Shaping an antibody interface against a glutaredoxin domain

A protein surface that mixes acidic and basic groups poses a chemical problem: each charge a binder covers loses water and needs a partner, yet a good partner for one charge may repel its neighbour. The target here, a glutaredoxin domain-containing protein from Bacillota, presents such a surface, bordered by hydrophobic side chains. The binder is an antibody Fv. All structures and binding changes described are computational predictions, not experimental observations.

Target sequence: MEKLIVFGSDKCPDCPPALEELDRKNISYEFVNITDSIPNLKRFLIIRDSNTKFEKIKNNGSVGIPCFYKDGDVFFNIEEIL

Starting design: VH: QVQLQQSGAELVKPGASVKLSCKASGYTFTSSNIYWVKQRPGQGLEWIGEIDPSDGNTNFNEKFKSKATLTVDKSSSTAYMQLSSLTSEDSAVYYCTRGGYFSYWGQGTLVTVSA VL: DIQMTQSPASLSVSVGETVTITCRASENVDFMLAWYQQKQGKSPQLLVYAASNLADGVPSRFSGSGSGTQYSLKINSLQSEDFGSYYCQHYYGPTRTFGGGTKLEIK

Computed backbone of the complex, before any changes:
Amino acid sequence: MEKLIVFGSDKCPDCPPALEELDRKNISYEFVNITDSIPNLKRFLIIRDSNTKFEKIKNNGSVGIPCFYKDGDVFFNIEEIL
Amino acid sequence: QVQLQQSGAELVKPGASVKLSCKASGYTFTSSNIYWVKQRPGQGLEWIGEIDPSDGNTNFNEKFKSKATLTVDKSSSTAYMQLSSLTSEDSAVYYCTRGGYFSYWGQGTLVTVSA
Amino acid sequence: DIQMTQSPASLSVSVGETVTITCRASENVDFMLAWYQQKQGKSPQLLVYAASNLADGVPSRFSGSGSGTQYSLKINSLQSEDFGSYYCQHYYGPTRTFGGGTKLEIK
């Protein structure tokens, strides 16, 4: 079965609406709060620093959350994984 | 029961183009990227490129950037790869795969370039 | 580009033996490494992702390990159905590079 990981933060205003939509659609996921601990941040940074979809985000000075990590692929728009 | 069904073998002449198809089923087509891989006879595997079916964005191995064009048709859940200006070095089996660490593979399409 | 050096290139072993195949990356790939099995005439199939996670349906006699630039695939108690070719592959950064493959022949 496919695994969905959502990288985000409780300090990110876009994250609660995204999680609510996943819950409403009964979609299973793991939430990784990147501002909660260094290990959580490192899990995100490994993906962020190795994936070309983050190039524009990093160039714009943005963190890149919420990030939807599904089956090894990165998405930033929840509609792409619904 | 994820499936990737690829188009049949192609016999083509040097200088021509060919368009290979990869029809996906058993999952939401836009929820995973499609990757393409080349395998020449008796040789290893080479990643060609990838396409995000949700928005059509592509990323290529630099070696294949001018050789391959990737597209999708969301209404038929089908990914396509067009190979242009074919030479004997393009004779190979071409696979489509799904997911960032290639979780599912099509059966492959043999392309033979022969004068 | 990150080069993947895979060894051995071929190996002839008996059923019941334990096999280790190694893969060295020219630079750190940070656990972003997969292993595939390709039986003769068939498509490759995923065995391991993220260096050590078994794909669904893969027997527990397979295991992956390693970190940084050094990774291994181990097959305990080899079975006759395990013959074929094995490939490592990184997916770190913008590219994906496969190792040269290991042909596993059963005596």
């Amino acid at each position: 079965m496919e695994k969905l990981i959502v990288f985000g933060s409780d300090k990110c205003p876009d994250c609660p609406p995204a999680l609510e939509e996943l819950d409403r659609k009964n979609i299973s996921y793991e939430f990784v709060n990147i501002t909660d601990s260094i290990p959580n941040l490192k899990r995100f940074l490994i993906i962020r620093d190795s994936n070309t979809k983050f190039e524009k985000i990093k160039n714009n000075g943005s963190v890149g959350i919420p990030c939807f990590y599904k089956d090894g692929d990165v998405f930033f728009n929840i509609e792409e994984i619904l | 029961q994820v499936q990737l069904q690829q188009s049949g073998a192609e016999l083509v002449k040097p200088g021509a183009s060919v368009k290979l198809s990869c029809k996906a089923s058993g999952y939401t087509f836009t929820s995973s990227n499609i990757y393409w891989v080349k395998q020449r006879p008796g040789q290893g595997l080479e990643w060609i490129g990838e396409i995000d079916p949700s928005d059509g964005n592509t990323n290529f191995n630099e070696k294949f950037k001018s050789k391959a064009t990737l597209t999708v048709d969301k209404s038929s859940s089908t990914a396509y790869m067009q190979l242009s200006s074919l030479t004997s070095e393009d004779s190979a089996v071409y696979y489509c795969t799904r997911g960032g660490y290639f979780s599912y593979w099509g059966q492959g399409t043999l392309v033979t370039v022969s004068a | 580009d990150i080069q993947m050096t895979q060894s051995p290139a071929s190996l002839s072993v008996s059923v019941g033996e334990t096999v280790t195949i190694t893969c060295r990356a020219s630079e750190n790939v940070d656990f972003m490494l997969a292993w595939y099995q390709q039986k003769q005439g068939k498509s490759p199939q995923l065995l391991v992702y993220a260096a050590s996670n078994l794909a669904d349906g893969v027997p527990s006699r397979f295991s992956g390990s390693g970190s940084g630039t050094q990774y291994s695939l181990k097959i305990n108690s080899l079975q006759s159905e395990d013959f074929g070719s094995y490939y490592c592959q990184h997916y770190y950064g913008p590219t994906r590079t496969f190792g040269g493959g290991t042909k596993l022949e059963i005596k």

Residues are numbered sequentially along each chain, not by an antibody convention.

1. Heavy-chain R98Q alters an arginine in CDR-H3 that forms salt bridges with target Glu2 and Asp71. Predicted affinity falls sharply relative to the starting design, and the mutant cannot be placed reliably on the target. Glutamine is shorter and neutral, so it probably leaves these acids without a counter-charge.

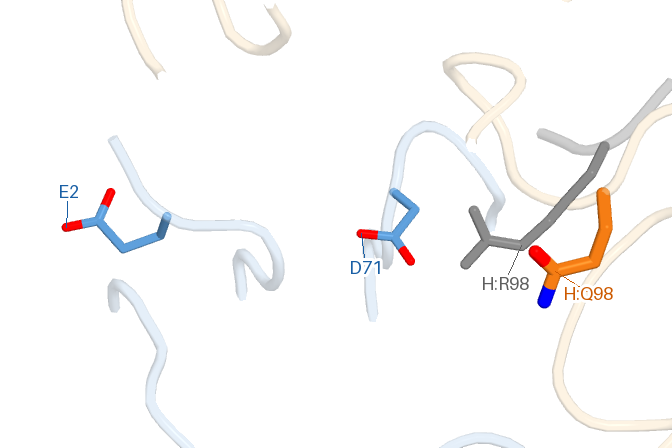
Heavy-chain R98Q near target Glu2 and Asp71, with the old side chain gray, the new one orange and target residues blue. In every panel, a dashed line is a polar contact in that particular model; some don't hold up in repeat predictions, and the text doesn't count them.

2. In CDR-H1, heavy-chain S32L replaces a serine that only grazes target Asp71, Asp73 and Phe75. The modelled interface deteriorates badly, leaving the binding geometry uncertain. A branched hydrocarbon may crowd the two carboxylates while offering them no hydrogen bond.

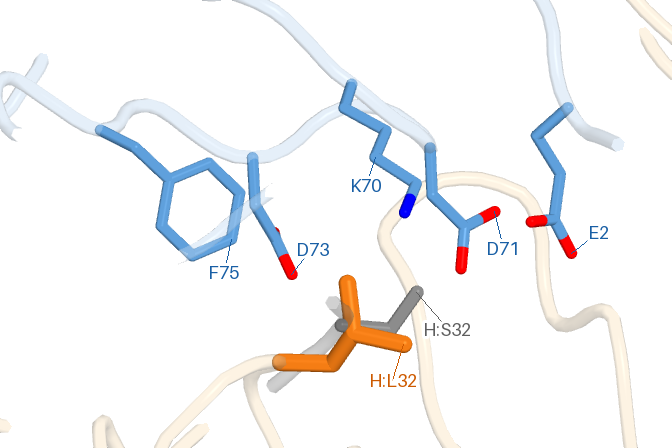
Heavy-chain S32L near target Lys70, Asp71, Asp73 and Phe75.

3. Heavy-chain S32N puts an amide in place of the same lightly engaged serine. Predicted affinity is essentially unchanged, and serine stays. The asparagine hydrogen-bonds to target Asp73 and the backbone of target Lys70, but these bonds may only repay the cost of removing water from the amide.

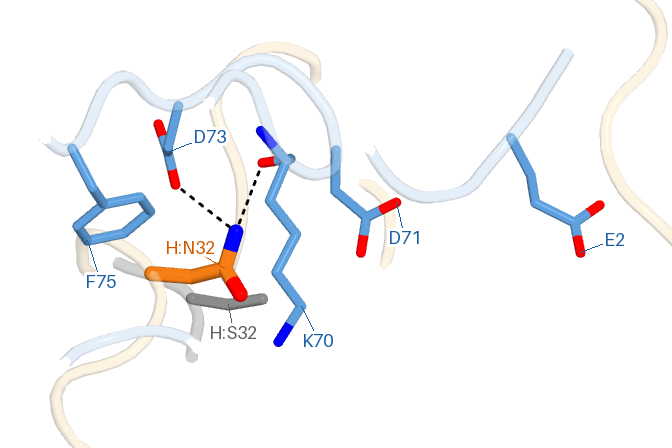
Heavy-chain S32N near target Lys70, Asp71, Asp73 and Phe75.

4. Next door, heavy-chain S31Y changes a serine in faint contact with target Lys70, Phe75 and Glu80. The replacement is expected to hurt, and no dependable arrangement of the complex emerges. The ring may be too large for the space.

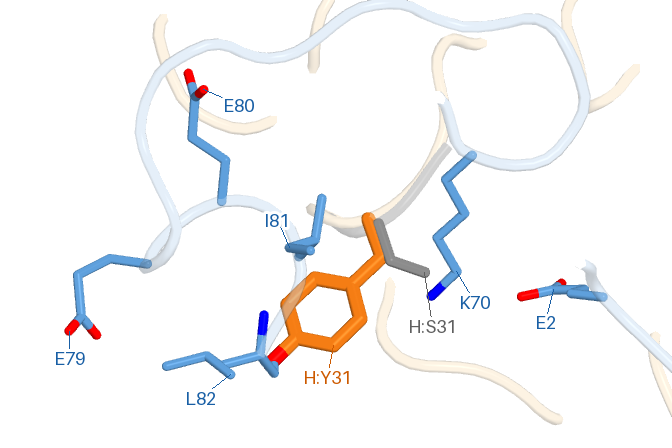
Heavy-chain S31Y, overlaid on the earlier design's pose, near target Lys70, Glu80 and Ile81.

5. Heavy-chain Y101T replaces a CDR-H3 tyrosine that hydrogen-bonds to target Asp71 and rests against that residue and Gly72. The modelled interaction gets weaker, and the mutant's position is uncertain. Threonine keeps a hydroxyl but probably cannot cover this target loop as a flat ring does.

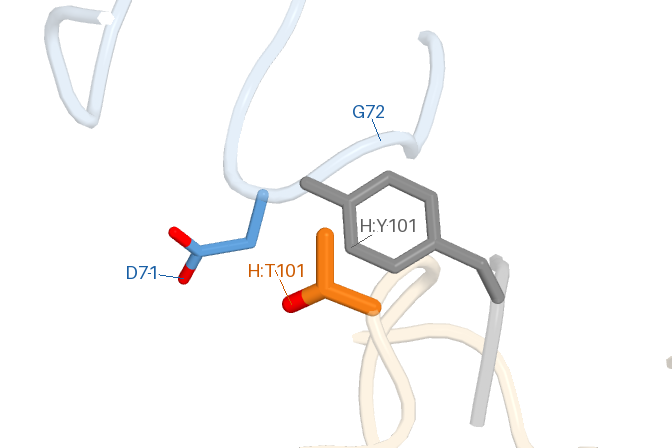
Heavy-chain Y101T near target Asp71 and Gly72.

6. Heavy-chain Y101N exchanges that same ring on the target loop for an amide. Predicted affinity falls, with no trustworthy structure to inspect. As with threonine, the ability to hydrogen-bond seems a poor substitute for aromatic packing.

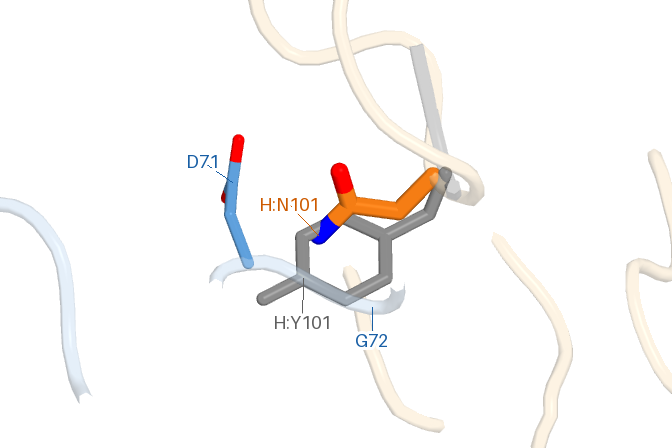
Heavy-chain Y101N, overlaid on the earlier design's pose, near target Asp71 and Gly72.

7. Heavy-chain S32D returns to the serine beside target Asp71, Asp73 and Phe75. The modelled interaction gets much weaker, and its geometry is unresolved. Since the similarly sized asparagine is tolerated, repulsion from the two target aspartates is the likely cause.

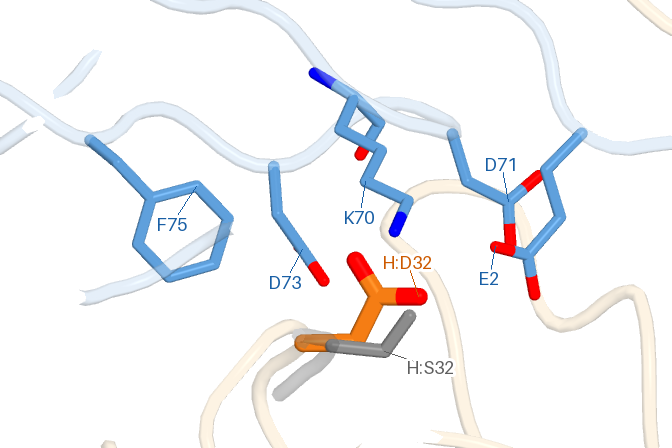
Heavy-chain S32D, overlaid on the earlier design's pose, near target Asp71, Asp73 and Phe75.

8. Heavy-chain N33D changes a CDR-H1 asparagine that lies against target Asp73 and shares a backbone hydrogen bond with it. The modelled interface improves, making this mutant the best design so far. The aspartate keeps both contacts and adds a salt bridge to target Lys53, which apparently outweighs the nearby negative charge of Asp73. Elsewhere, light-chain Asp56 settles against target Met1, while target Asp71 loses its salt bridge to heavy-chain Arg98 and a hydrogen bond to heavy-chain Tyr101.

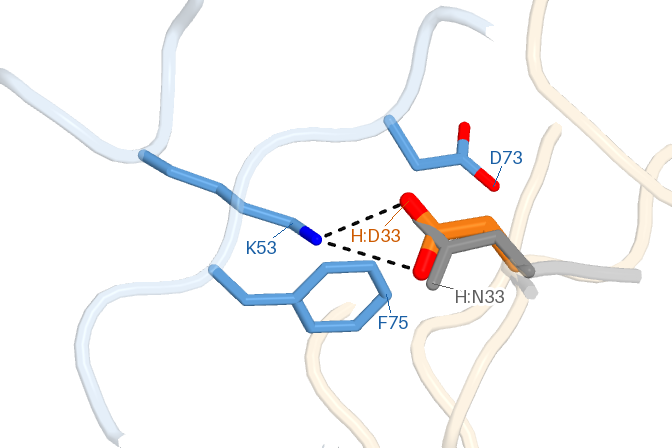
Heavy-chain N33D near target Lys53, Asp73 and Phe75.

9. With N33D carried forward, heavy-chain S54R replaces a CDR-H2 serine that touches and hydrogen-bonds to target Glu80. Predicted affinity falls steeply, and the complex is poorly defined. Arginine could in principle pair with glutamate, but it may be too long for a gap that serine already spans.

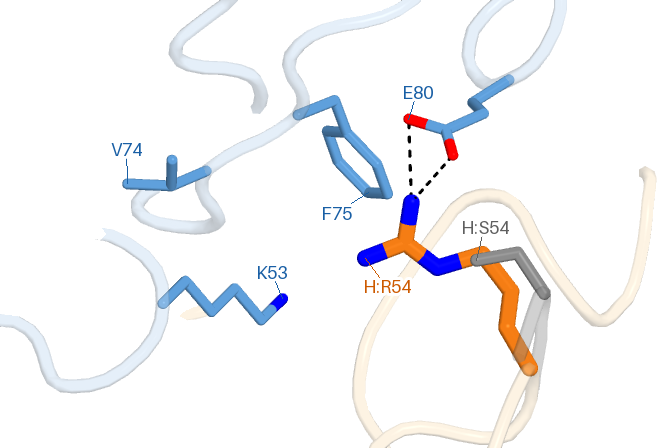
Heavy-chain S54R near target Lys53, Phe75 and Glu80.

10. Light-chain Y49M alters a framework tyrosine that just brushes target Lys3. The modelled interface deteriorates greatly, with no reliable placement of the binder. So slight a contact does not explain the loss; the ring may support neighbouring antibody loops.

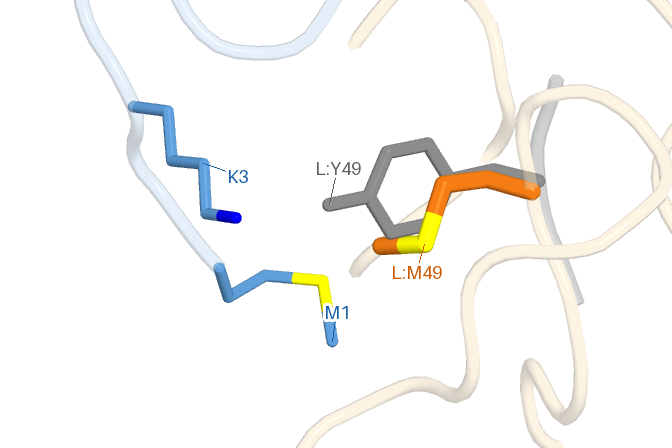
Light-chain Y49M, overlaid on the earlier design's pose, near target Met1 and Lys3.

11. Heavy-chain Y101R replaces the tyrosine that still covers target Asp71 and Gly72 and now hydrogen-bonds to target Tyr69. This is expected to hurt severely, and the binding mode is uncertain. Even beside an acid, a flexible cation seems unable to stand in for the ring, consistent with the threonine and asparagine mutants.

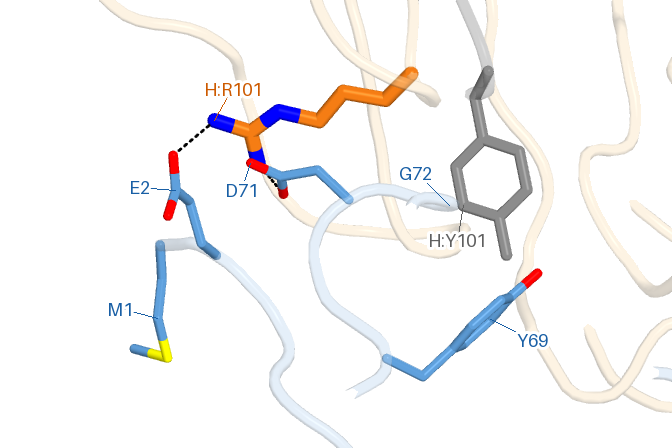
Heavy-chain Y101R near target Tyr69, Asp71 and Gly72.

12. In CDR-H2, heavy-chain D52Y replaces an aspartate that contacts target Lys53 and forms a salt bridge with it, while lying close to target Glu80. Predicted affinity rises greatly, and the mutant becomes the best design so far. The tyrosine lies against Lys53 and hydrogen-bonds to target Thr52. The gain probably combines these contacts with relief of repulsion from Glu80. With heavy-chain Asp33 also pairing with the lysine, the old salt bridge may be dispensable.

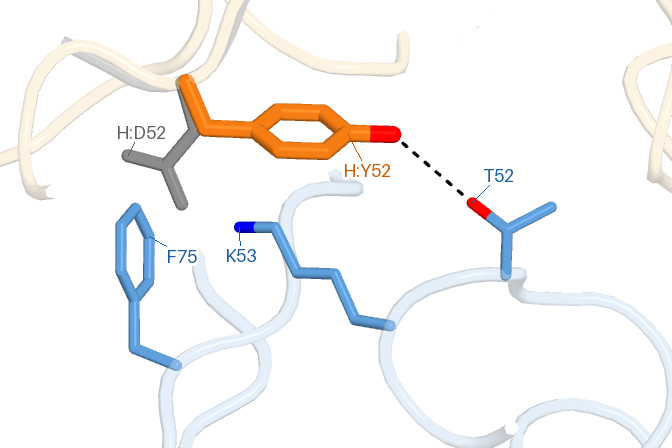
Heavy-chain D52Y near target Thr52, Lys53 and Phe75.

13. On the design carrying N33D and D52Y, light-chain Y92V changes a CDR-L3 tyrosine resting on target Ser50. The modelled interaction holds about level, so tyrosine is retained. Valine touches target Ile46 and has a backbone hydrogen bond with Ser50, which light-chain Pro94 now also contacts. Heavy-chain Tyr101 switches its hydrogen bond from target Tyr69 to Asp71, and heavy-chain Ser54 loses its packing against target Glu80. Gains and losses appear to cancel.

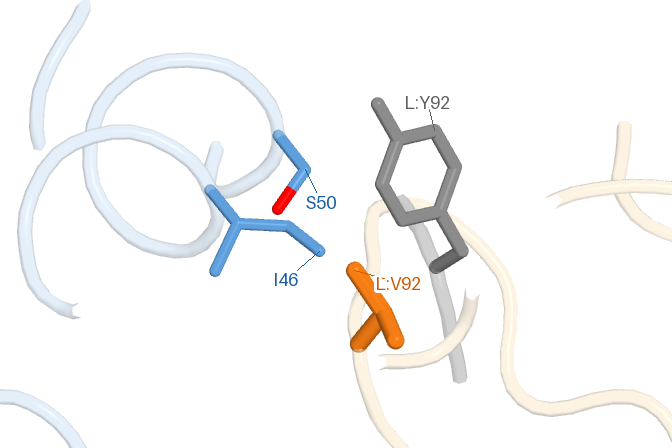
Light-chain Y92V near target Ile46 and Ser50.

14. Heavy-chain D33S replaces the aspartate that pairs with target Lys53 and sits against target Asp73. Predicted affinity drops a long way, and the structure becomes doubtful. Serine, like the original asparagine, cannot form the salt bridge, which probably matters more now that heavy-chain position 52 is neutral.

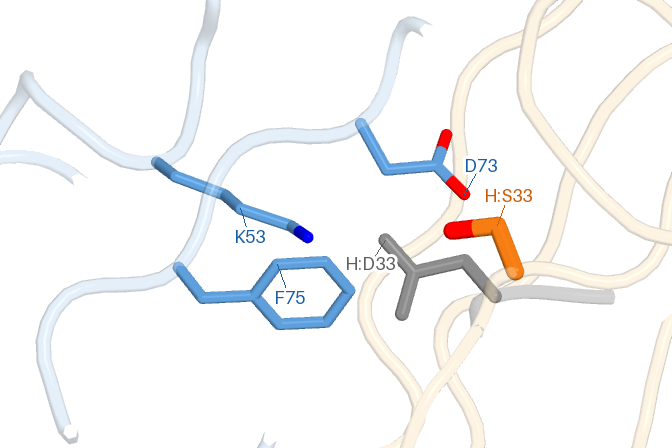
Heavy-chain D33S near target Lys53, Asp73 and Phe75.

15. Heavy-chain G100H adds a side chain to a CDR-H3 glycine whose backbone hydrogen-bonds to target Asp73 and to the backbone of target Asp71. The modelled interaction gets far weaker, without a credible arrangement of the partners. Histidine probably obstructs the close approach these bonds require.

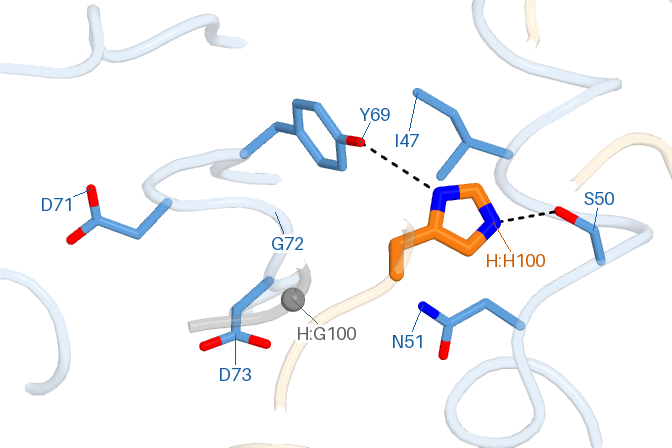
Heavy-chain G100H near target Tyr69, Asp71, Gly72 and Asp73.

16. Heavy-chain S31D replaces a serine that now makes two hydrogen bonds with target Lys70, one involving backbone, and touches target Ile81. The modelled interface deteriorates markedly, and the mutant's placement is uncertain. Despite the lysine, a carboxylate may be unwelcome near Ile81 and target Glu80. Together with the tyrosine mutant, this suggests a position suited to a small, neutral residue.

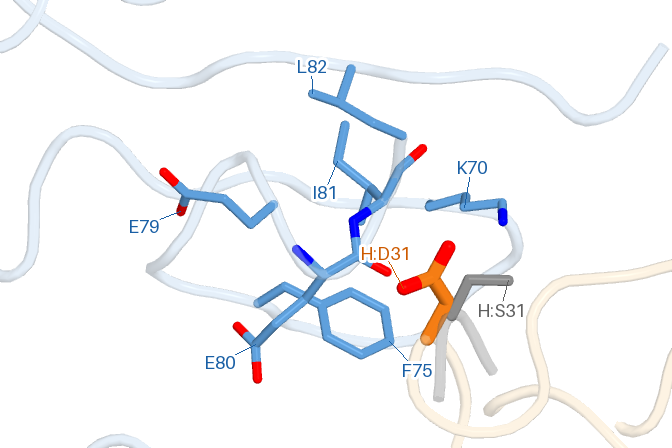
Heavy-chain S31D, overlaid on the earlier design's pose, near target Lys70, Glu80 and Ile81.

The best design overall carries heavy-chain N33D and D52Y. Its predicted binding is far stronger than that of the starting design, and its interface is modelled with moderate confidence.

Final design: VH: QVQLQQSGAELVKPGASVKLSCKASGYTFTSSDIYWVKQRPGQGLEWIGEIYPSDGNTNFNEKFKSKATLTVDKSSSTAYMQLSSLTSEDSAVYYCTRGGYFSYWGQGTLVTVSA VL: DIQMTQSPASLSVSVGETVTITCRASENVDFMLAWYQQKQGKSPQLLVYAASNLADGVPSRFSGSGSGTQYSLKINSLQSEDFGSYYCQHYYGPTRTFGGGTKLEIK

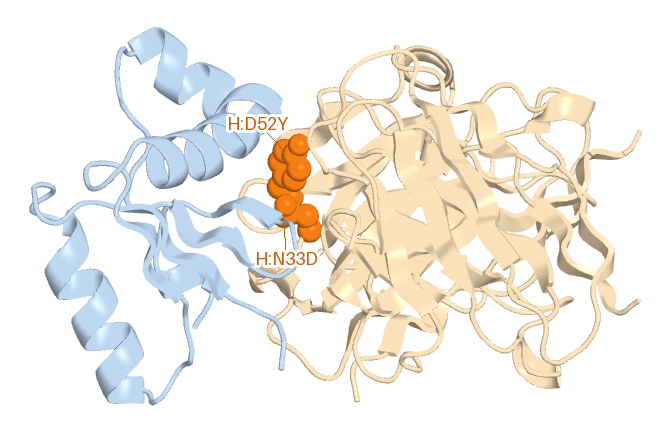
The whole final complex, with the target pale blue, the binder pale orange and the side chains that differ from the start as orange spheres.

For this target, the predictions favor giving Lys53 two complementary heavy-chain partners: an acid at position 33 for its charge, and a tyrosine at 52 that lies against it and reaches target Thr52. Around target Glu2 and the Asp71 to Asp73 segment, they favor a heavy chain with a positive charge at 98, glycine at 100 and an aromatic ring at 101. Heavy-chain Tyr35 and Ser103 supply further hydrogen bonds, though neither is varied here. Small, neutral, polar side chains suit heavy-chain positions 31, 32 and 54. The light chain covers target Ile46, Ile47 and Ser50, accepts tyrosine or valine at 92, and fares better with tyrosine than methionine at 49.

The predictions disfavor bulk at heavy-chain 31, 54 and 100, leucine at heavy-chain 32, acids at heavy-chain 31 and 32, and loss of the charge at heavy-chain 33 or 98. An opposite charge nearby is not reason enough to add a charged residue, whose size and other neighbours must also suit the site.